A binder for this site on a CID domain-containing protein faces a mixed chemical surface. The target's helices place nonpolar and aromatic side chains among arginines, lysines, glutamines and an aspartate. The problem is to cover the nonpolar patches while leaving the neighboring polar groups either paired or open to water.

Target sequence: MDAVNAFNQELFSLMDMKPPISRAKMILITKAAIKAIKLYKHVVQIVEKFIKKCKPEYKVPGLYVIDSIVRQSRHQFGTDKDVFGPRFSKNITATFQYLYLCPSEDKSKIVRVLNLWQKNGVFKIEIIQPLLDMAAGTSNAAPVAENVTNNEGTVHICQ

Starting minibinder sequence: QPPFSLPGYSREYFEMLVEGFAEYAKEKGLPITEASFVRYLEENYPFDWDDPYEVYEAVSKALNQ

Predicted structure:
Amino acid sequence: MDAVNAFNQELFSLMDMKPPISRAKMILITKAAIKAIKLYKHVVQIVEKFIKKCKPEYKVPGLYVIDSIVRQSRHQFGTDKDVFGPRFSKNITATFQYLYLCPSEDKSKIVRVLNLWQKNGVFKIEIIQPLLDMAAGTSNAAPVAENVTNNEGTVHICQ
Amino acid sequence: QPPFSLPGYSREYFEMLVEGFAEYAKEKGLPITEASFVRYLEENYPFDWDDPYEVYEAVSKALNQ
Repeated sequence: MDAVNAFNQELFSLMDMKPPISRAKMILITKAAIKAIKLYKHVVQIVEKFIKKCKPEYKVPGLYVIDSIVRQSRHQFGTDKDVFGPRFSKNITATFQYLYLCPSEDKSKIVRVLNLWQKNGVFKIEIIQPLLDMAAGTSNAAPVAENVTNNEGTVHICQ
Repeated sequence: QPPFSLPGYSREYFEMLVEGFAEYAKEKGLPITEASFVRYLEENYPFDWDDPYEVYEAVSKALNQ
């Protein structure tokens, strides 16, 4: 639990900084996540909570935290033994719904990460393609994530 | 000789860069140069690097051992 608490503190301290976030800070966050690997489910949950609650300017930094953790874990332990990628995939659709609440100029940065994940086989195309489709929807649609009760299959879409 | 001293980098992250770049350069048939390293970063990482020269200096030293 001490390693998980240290990770939480390191991650949430991002909100005391102005983006872009330094490489050194991303490396510290990544190292803290790996140190907490025995409780990787809690680490993933904390990242998902950060992305849900953070202001729009921290959505892409939050995505870069996911990428950095998964990338380091795949390298350090092997693609077959990485626990973080598979665990992030469990709620990845909801996570990306929050990520697309980013500023409009940041949407291309989300797409770039997804393209890299597809290229490197981080997630299967069945997971990646719907997330890419969200970017196209958010560029063309005006539906907002307001508390309107129109639940006719319309999902929250970032503008 | 210590091959690594780079402020703000963990040993594990640095090792990932060294091994990743070495494999990339071998696979692409590219020389070990700063230009090749910048290309590696651009093709494999989602963000812009603000310190690629200093990082390359450390990486190239590690590879020349």

All structures here are computed rather than measured, so every effect on binding is a prediction.

The binder initially meets the target through Y9, in a loop, and E12, Y13, M16 and E19, in its first helix. A further stretch, from E42 to W49, runs out of the second helix into the following loop. Each mutation is made in the baseline, the best design so far.

## Design 1: G8K

If the binder takes on G8K, its engagement with the target will likely be severely impaired. Loop residue G8 lies at the edge of contact with target A24 and I27, and with lysine the complex cannot be modeled reliably. A long cationic side chain may fit poorly here.

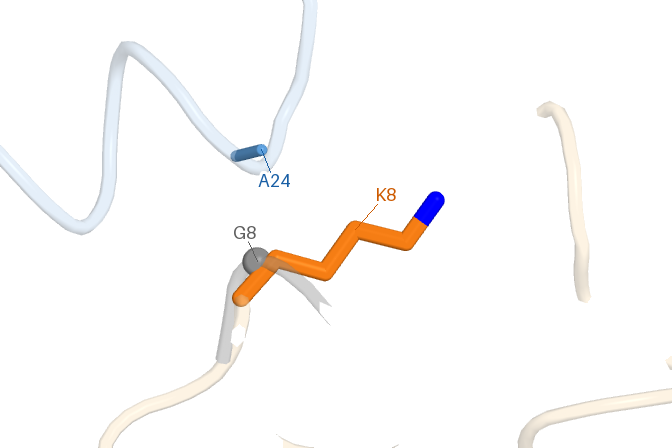
G8K beside target A24, with the old residue in gray, the new side chain in orange and the target's residues in blue. Only one of the repeated predictions is pictured each time, with dashes for its possible hydrogen bonds; the text counts only contacts that most of the models share.

## Design 2: G8P

Checked in silico, G8P looks like a major downgrade. Glycine's light touch on target A24 and I27 gives way to an uncertain binding arrangement. Since proline and lysine are so unlike, the loop may depend on glycine's small size or backbone freedom.

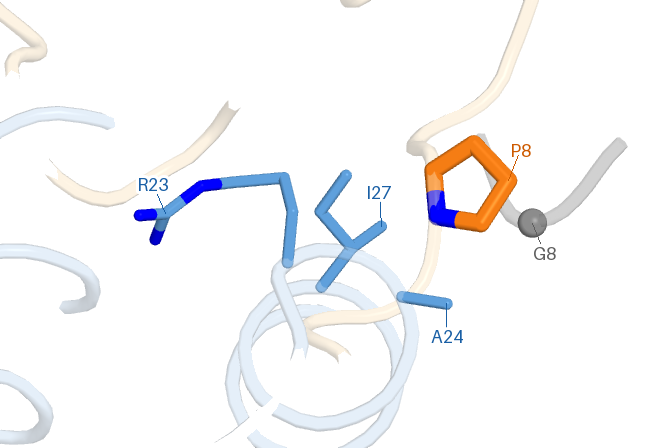
G8P laid onto the baseline pose, with target R23, A24 and I27.

## Design 3: Y13E

Here Y13E sharply lowers predicted binding. The tyrosine, in the binder's first helix, rests against target I27, whereas the glutamate variant finds no dependable placement. A carboxylate is costly to remove from water and is probably a poor cover for isoleucine.

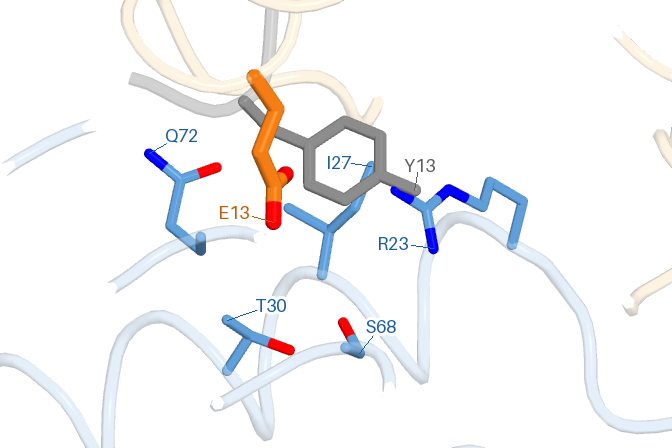
Y13E among target R23, I27, T30, S68 and Q72.

## Design 4: P46D

Swapped into the baseline, P46D greatly impairs modeled binding. This loop proline nestles among target Y64, D67, V113 and L116, and its backbone hydrogen-bonds to target R112. Aspartate yields no credible complex, plausibly because it brings negative charge into a largely nonpolar pocket beside D67.

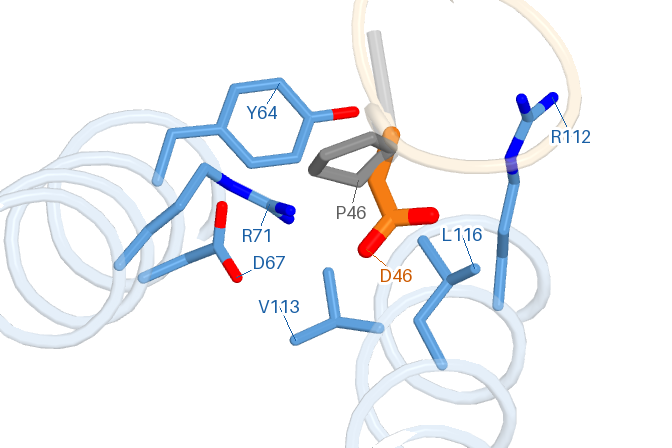
P46D superimposed on the baseline pose, with target Y64, D67, V113 and L116.

## Design 5: F47W

The interaction made by the F47W variant is predicted to lose strength against the baseline. Loop residue F47 lies against target R23 and Y64. Tryptophan keeps Y64 but trades R23 for target S68, suggesting that the larger ring cannot sit as the phenyl ring does.

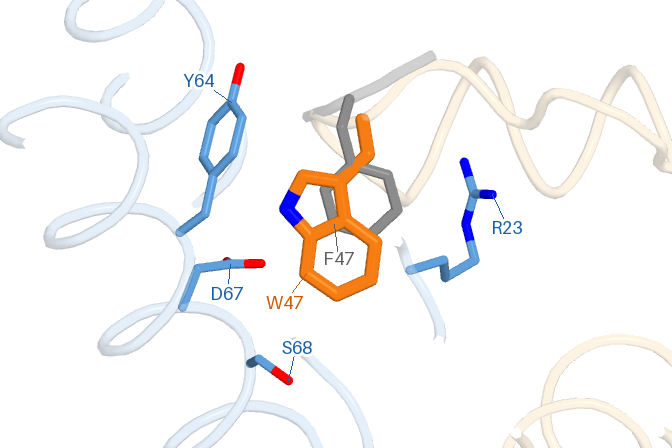
F47W with target R23, Y64, D67 and S68.

## Design 6: E15D

If the binder takes on E15D, its engagement will likely be enhanced. This first-helix position only grazes target H75, before and after. Aspartate keeps the charge on a side chain shorter by a methylene group, and the contacts do not explain the gain. E15D is carried forward in the baseline.

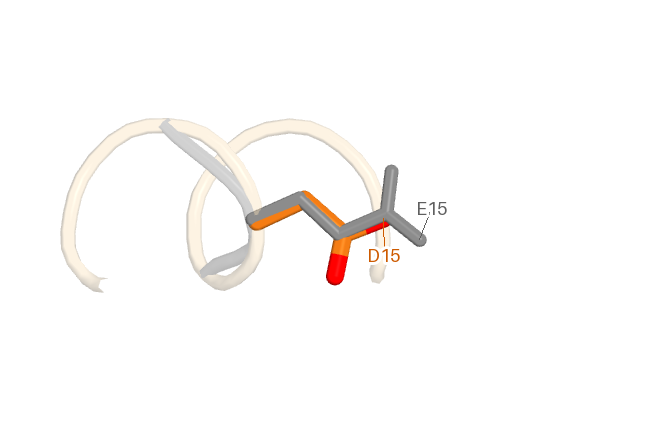
E15D, with no target residue near enough to be drawn.

## Design 7: G8K with D15 in place

Checked in silico on the new baseline, G8K again looks like a severe downgrade. Glycine still skims target A24 and I27, and lysine again leaves the binder's placement unresolved. The change at binder position 15 does not appear to relieve the constraint on this loop.

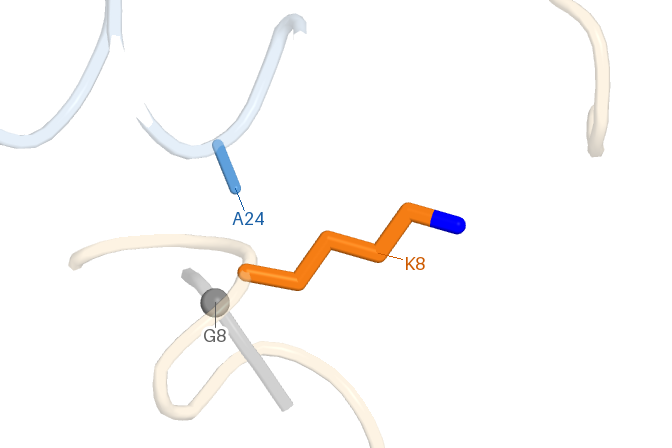
G8K beside target A24.

## Design 8: P46V

Here P46V lowers computed binding steeply. Valine retains target Y64 but loses proline's contacts with D67, V113 and L116 and the backbone hydrogen bond to R112. Elsewhere, binder Y9 gains a hydrogen bond to target R23, while binder F47 exchanges target R23 for M26. These adjustments do not compensate, and nonpolar character alone seems insufficient for the pocket.

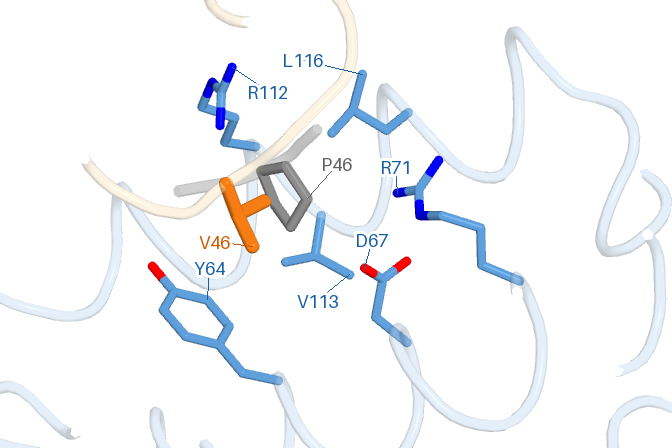
P46V among target Y64, D67, R71, R112, V113 and L116.

## Design 9: P46F

Swapped into the baseline, P46F is expected to impair binding heavily. Proline's fit against target Y64, D67, V113 and L116 is replaced by no trustworthy arrangement. Phenylalanine offers ample nonpolar surface, but it may be too bulky, and it cannot restrain the backbone as proline does.

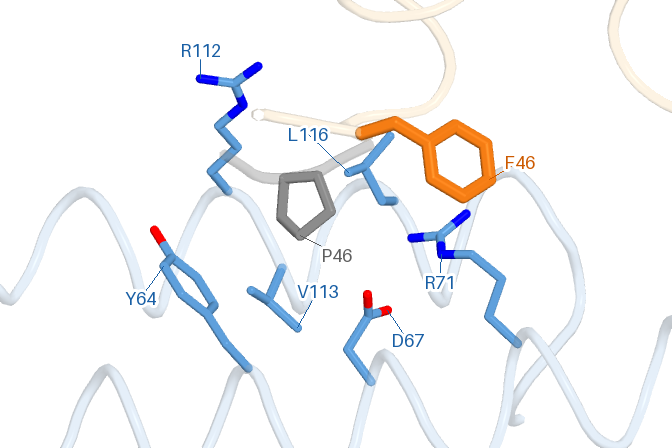
P46F laid onto the baseline pose, with target Y64, D67, V113 and L116.

## Design 10: E43W

The modeled interaction of the E43W variant loses much of the baseline's strength. E43, in the second helix, hydrogen-bonds through its backbone to target K119, and with tryptophan the docking becomes uncertain. A backbone bond does not itself explain a side-chain preference, but glutamate may also complement the nearby positive charge.

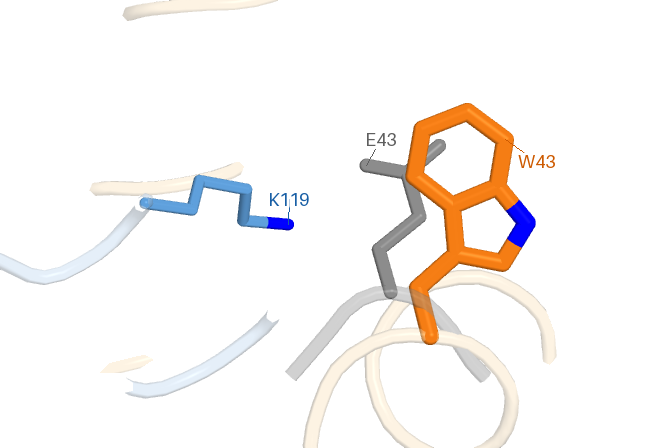
E43W superimposed on the baseline pose, beside target K119.

## Design 11: F47L

If the binder takes on F47L, its engagement will likely be much weaker. Leucine touches target R23 and Y64, just as phenylalanine does, but the binder shifts on the target. A flat aromatic face may seat against arginine and tyrosine in a way that a branched aliphatic group cannot.

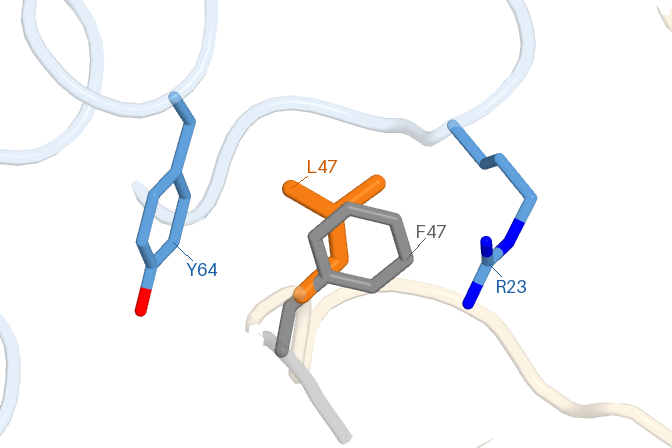
F47L with target R23 and Y64.

## Design 12: Y13W

Checked in silico, Y13W looks like a large step down. Both rings reach from the first helix to target I27, so the contacts leave the loss unexplained. Together with Y13E, the result suggests a need for tyrosine's particular shape or hydroxyl group.

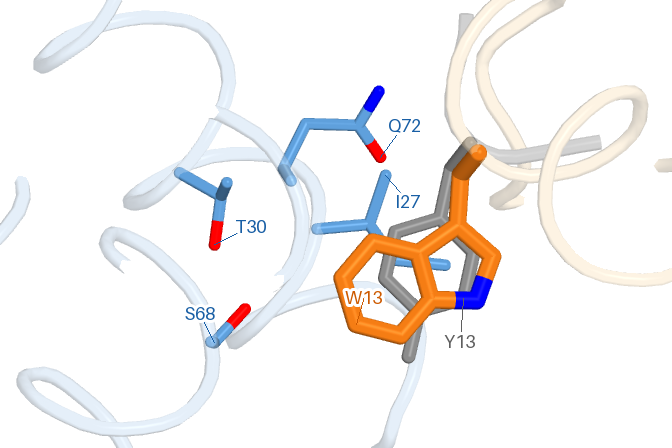
Y13W among target I27, T30, S68 and Q72.

## Design 13: E42V

Here E42V raises predicted binding. In the baseline, second-helix residue E42 only brushes target R112. With valine, the backbone hydrogen-bonds to that arginine, as it does in the starting design, although binder P46 no longer shows its own bond to R112. Valine's side chain cannot hydrogen-bond, so it may act by adjusting how the helix end sits. E42V joins E15D in the baseline.

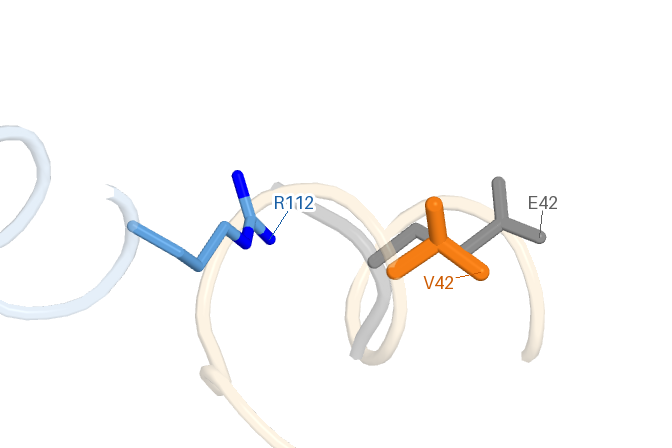
E42V beside target R112.

## Design 14: P46R

Swapped into this baseline, P46R drastically impairs computed binding. Proline still occupies the pocket formed by target Y64, D67, V113 and L116, while the arginine variant has no well-defined bound position. Arginine could in principle pair with D67, but its length and charge probably suit the rest of the pocket poorly.

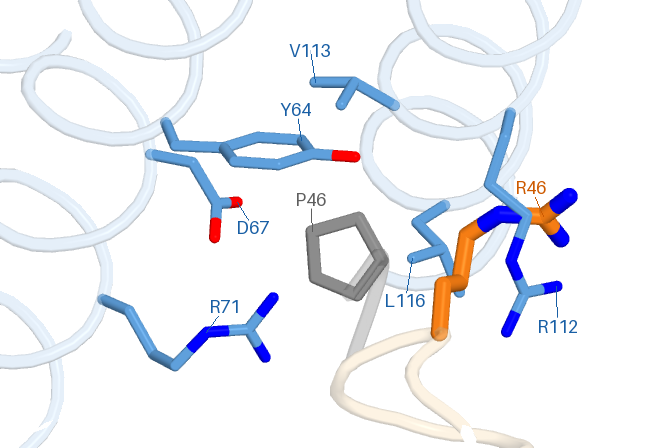
P46R laid onto the baseline pose, with target Y64, D67, R71, R112, V113 and L116.

## Design 15: P46S

The interaction made by the P46S variant is predicted to fall far below the baseline in strength. Serine keeps contact with target Y64 and hydrogen-bonds to D67, but gives up V113 and L116. The new polar bond apparently cannot repay the loss of nonpolar burial and proline's rigidity.

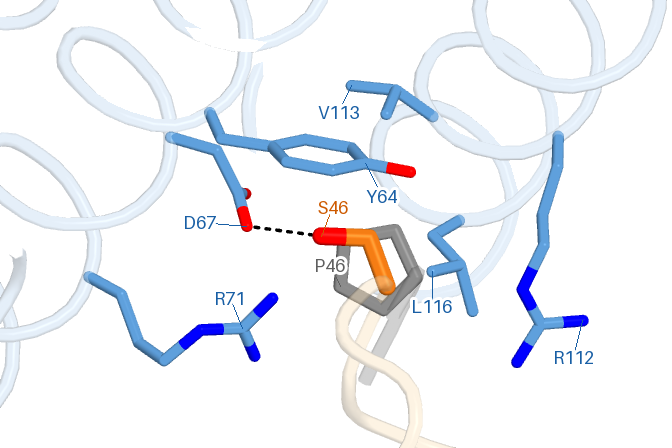
P46S among target Y64, D67, V113 and L116.

## Design 16: Y9M

If the binder takes on Y9M, its engagement will likely suffer greatly. The loop tyrosine leans on target R23 and I27, and with methionine no convincing complex emerges. A flexible thioether chain may be unable to replace a rigid ring with a polar tip.

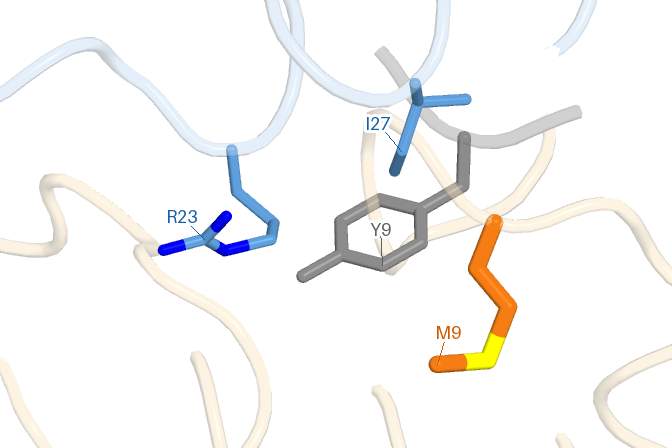
Y9M superimposed on the baseline pose, with target R23 and I27.

## Design 17: Y9F

Checked in silico, Y9F looks like a steep downgrade. Phenylalanine preserves the ring that meets target R23 and I27 in the baseline, yet the variant cannot be placed with confidence. This implicates the hydroxyl group, although Y9 shows no hydrogen bond to the target in the baseline and the group's role remains unclear.

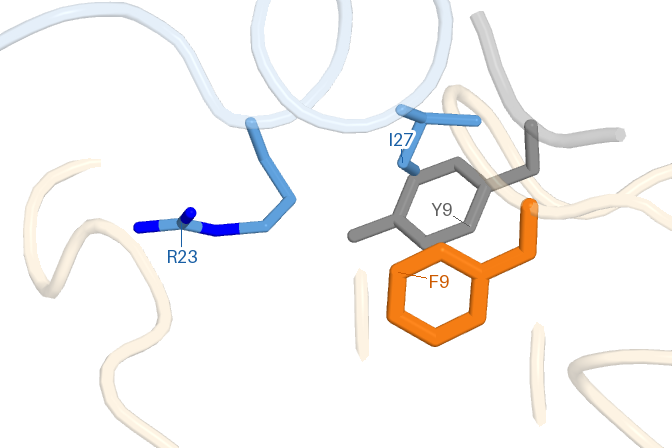
Y9F laid onto the baseline pose, with target R23 and I27.

## Design 18: E43K

Here E43K greatly lowers expected binding. The baseline's backbone hydrogen bond to target K119 gives way to an unreliable model of the complex. Lysine may be repelled by target K119 and R112, and the similar outcome of E43W points to the loss of glutamate as a shared cause.

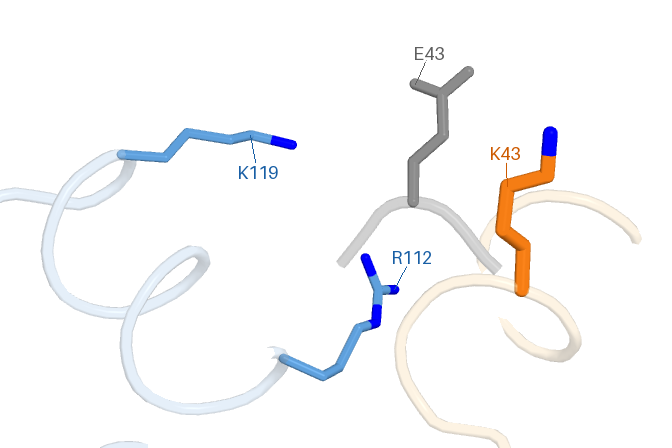
E43K superimposed on the baseline pose, with target R112 and K119.

## Design 19: F47P

Swapped into the baseline, F47P severely impairs predicted binding. The phenyl ring that meets target R23 and Y64 is gone, and no clear binding mode remains. A proline directly after binder P46 may also distort the loop.

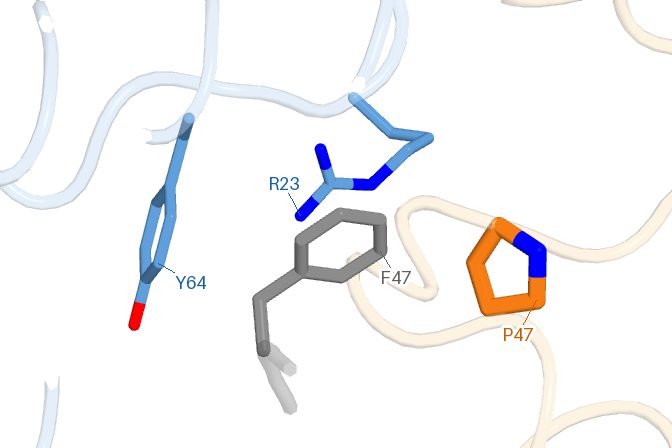
F47P laid onto the baseline pose, with target R23 and Y64.

## What the target asks of a binder

The best design overall is design 13, which carries E15D and E42V. It is predicted to bind better than the starting design, and its interface is modeled with confidence.

Final sequence: QPPFSLPGYSREYFDMLVEGFAEYAKEKGLPITEASFVRYLVENYPFDWDDPYEVYEAVSKALNQ

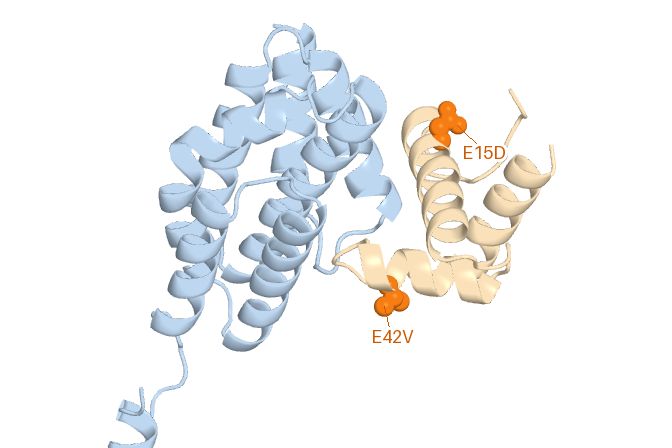
The whole final complex, with the target in pale blue, the binder in pale orange and the side chains changed by E15D and E42V as orange spheres.

The predictions favor keeping the binder's ring-shaped side chains as they are. P46 fills the pocket of target Y64, D67, V113 and L116, where acidic, basic, small polar, branched and aromatic replacements all fare far worse. F47 suits target R23 and Y64 better than tryptophan, and far better than leucine or proline. Around target I27, the models prefer tyrosine at binder positions 9 and 13, with glycine at position 8.

Around these anchors, the backbone of binder residues 42 to 45 hydrogen-bonds to target R71, R112 and K119. Binder E12, M16 and E19 cover target R71, Q72, H75 and Q76, and binder W49 rests on target R23. Those positions, like binder N44 and Y45, are not varied here, so their side-chain preferences remain open.

The predicted gains come from the margins of the interface, with aspartate at binder position 15 and valine at 42. Neighboring acids are not equivalent, however, since position 43 favors glutamate over tryptophan or lysine. The models favor a binder that avoids new charge at its nonpolar contacts, keeps its loop glycine and proline at 8 and 46, and does not treat one aromatic ring as interchangeable with another.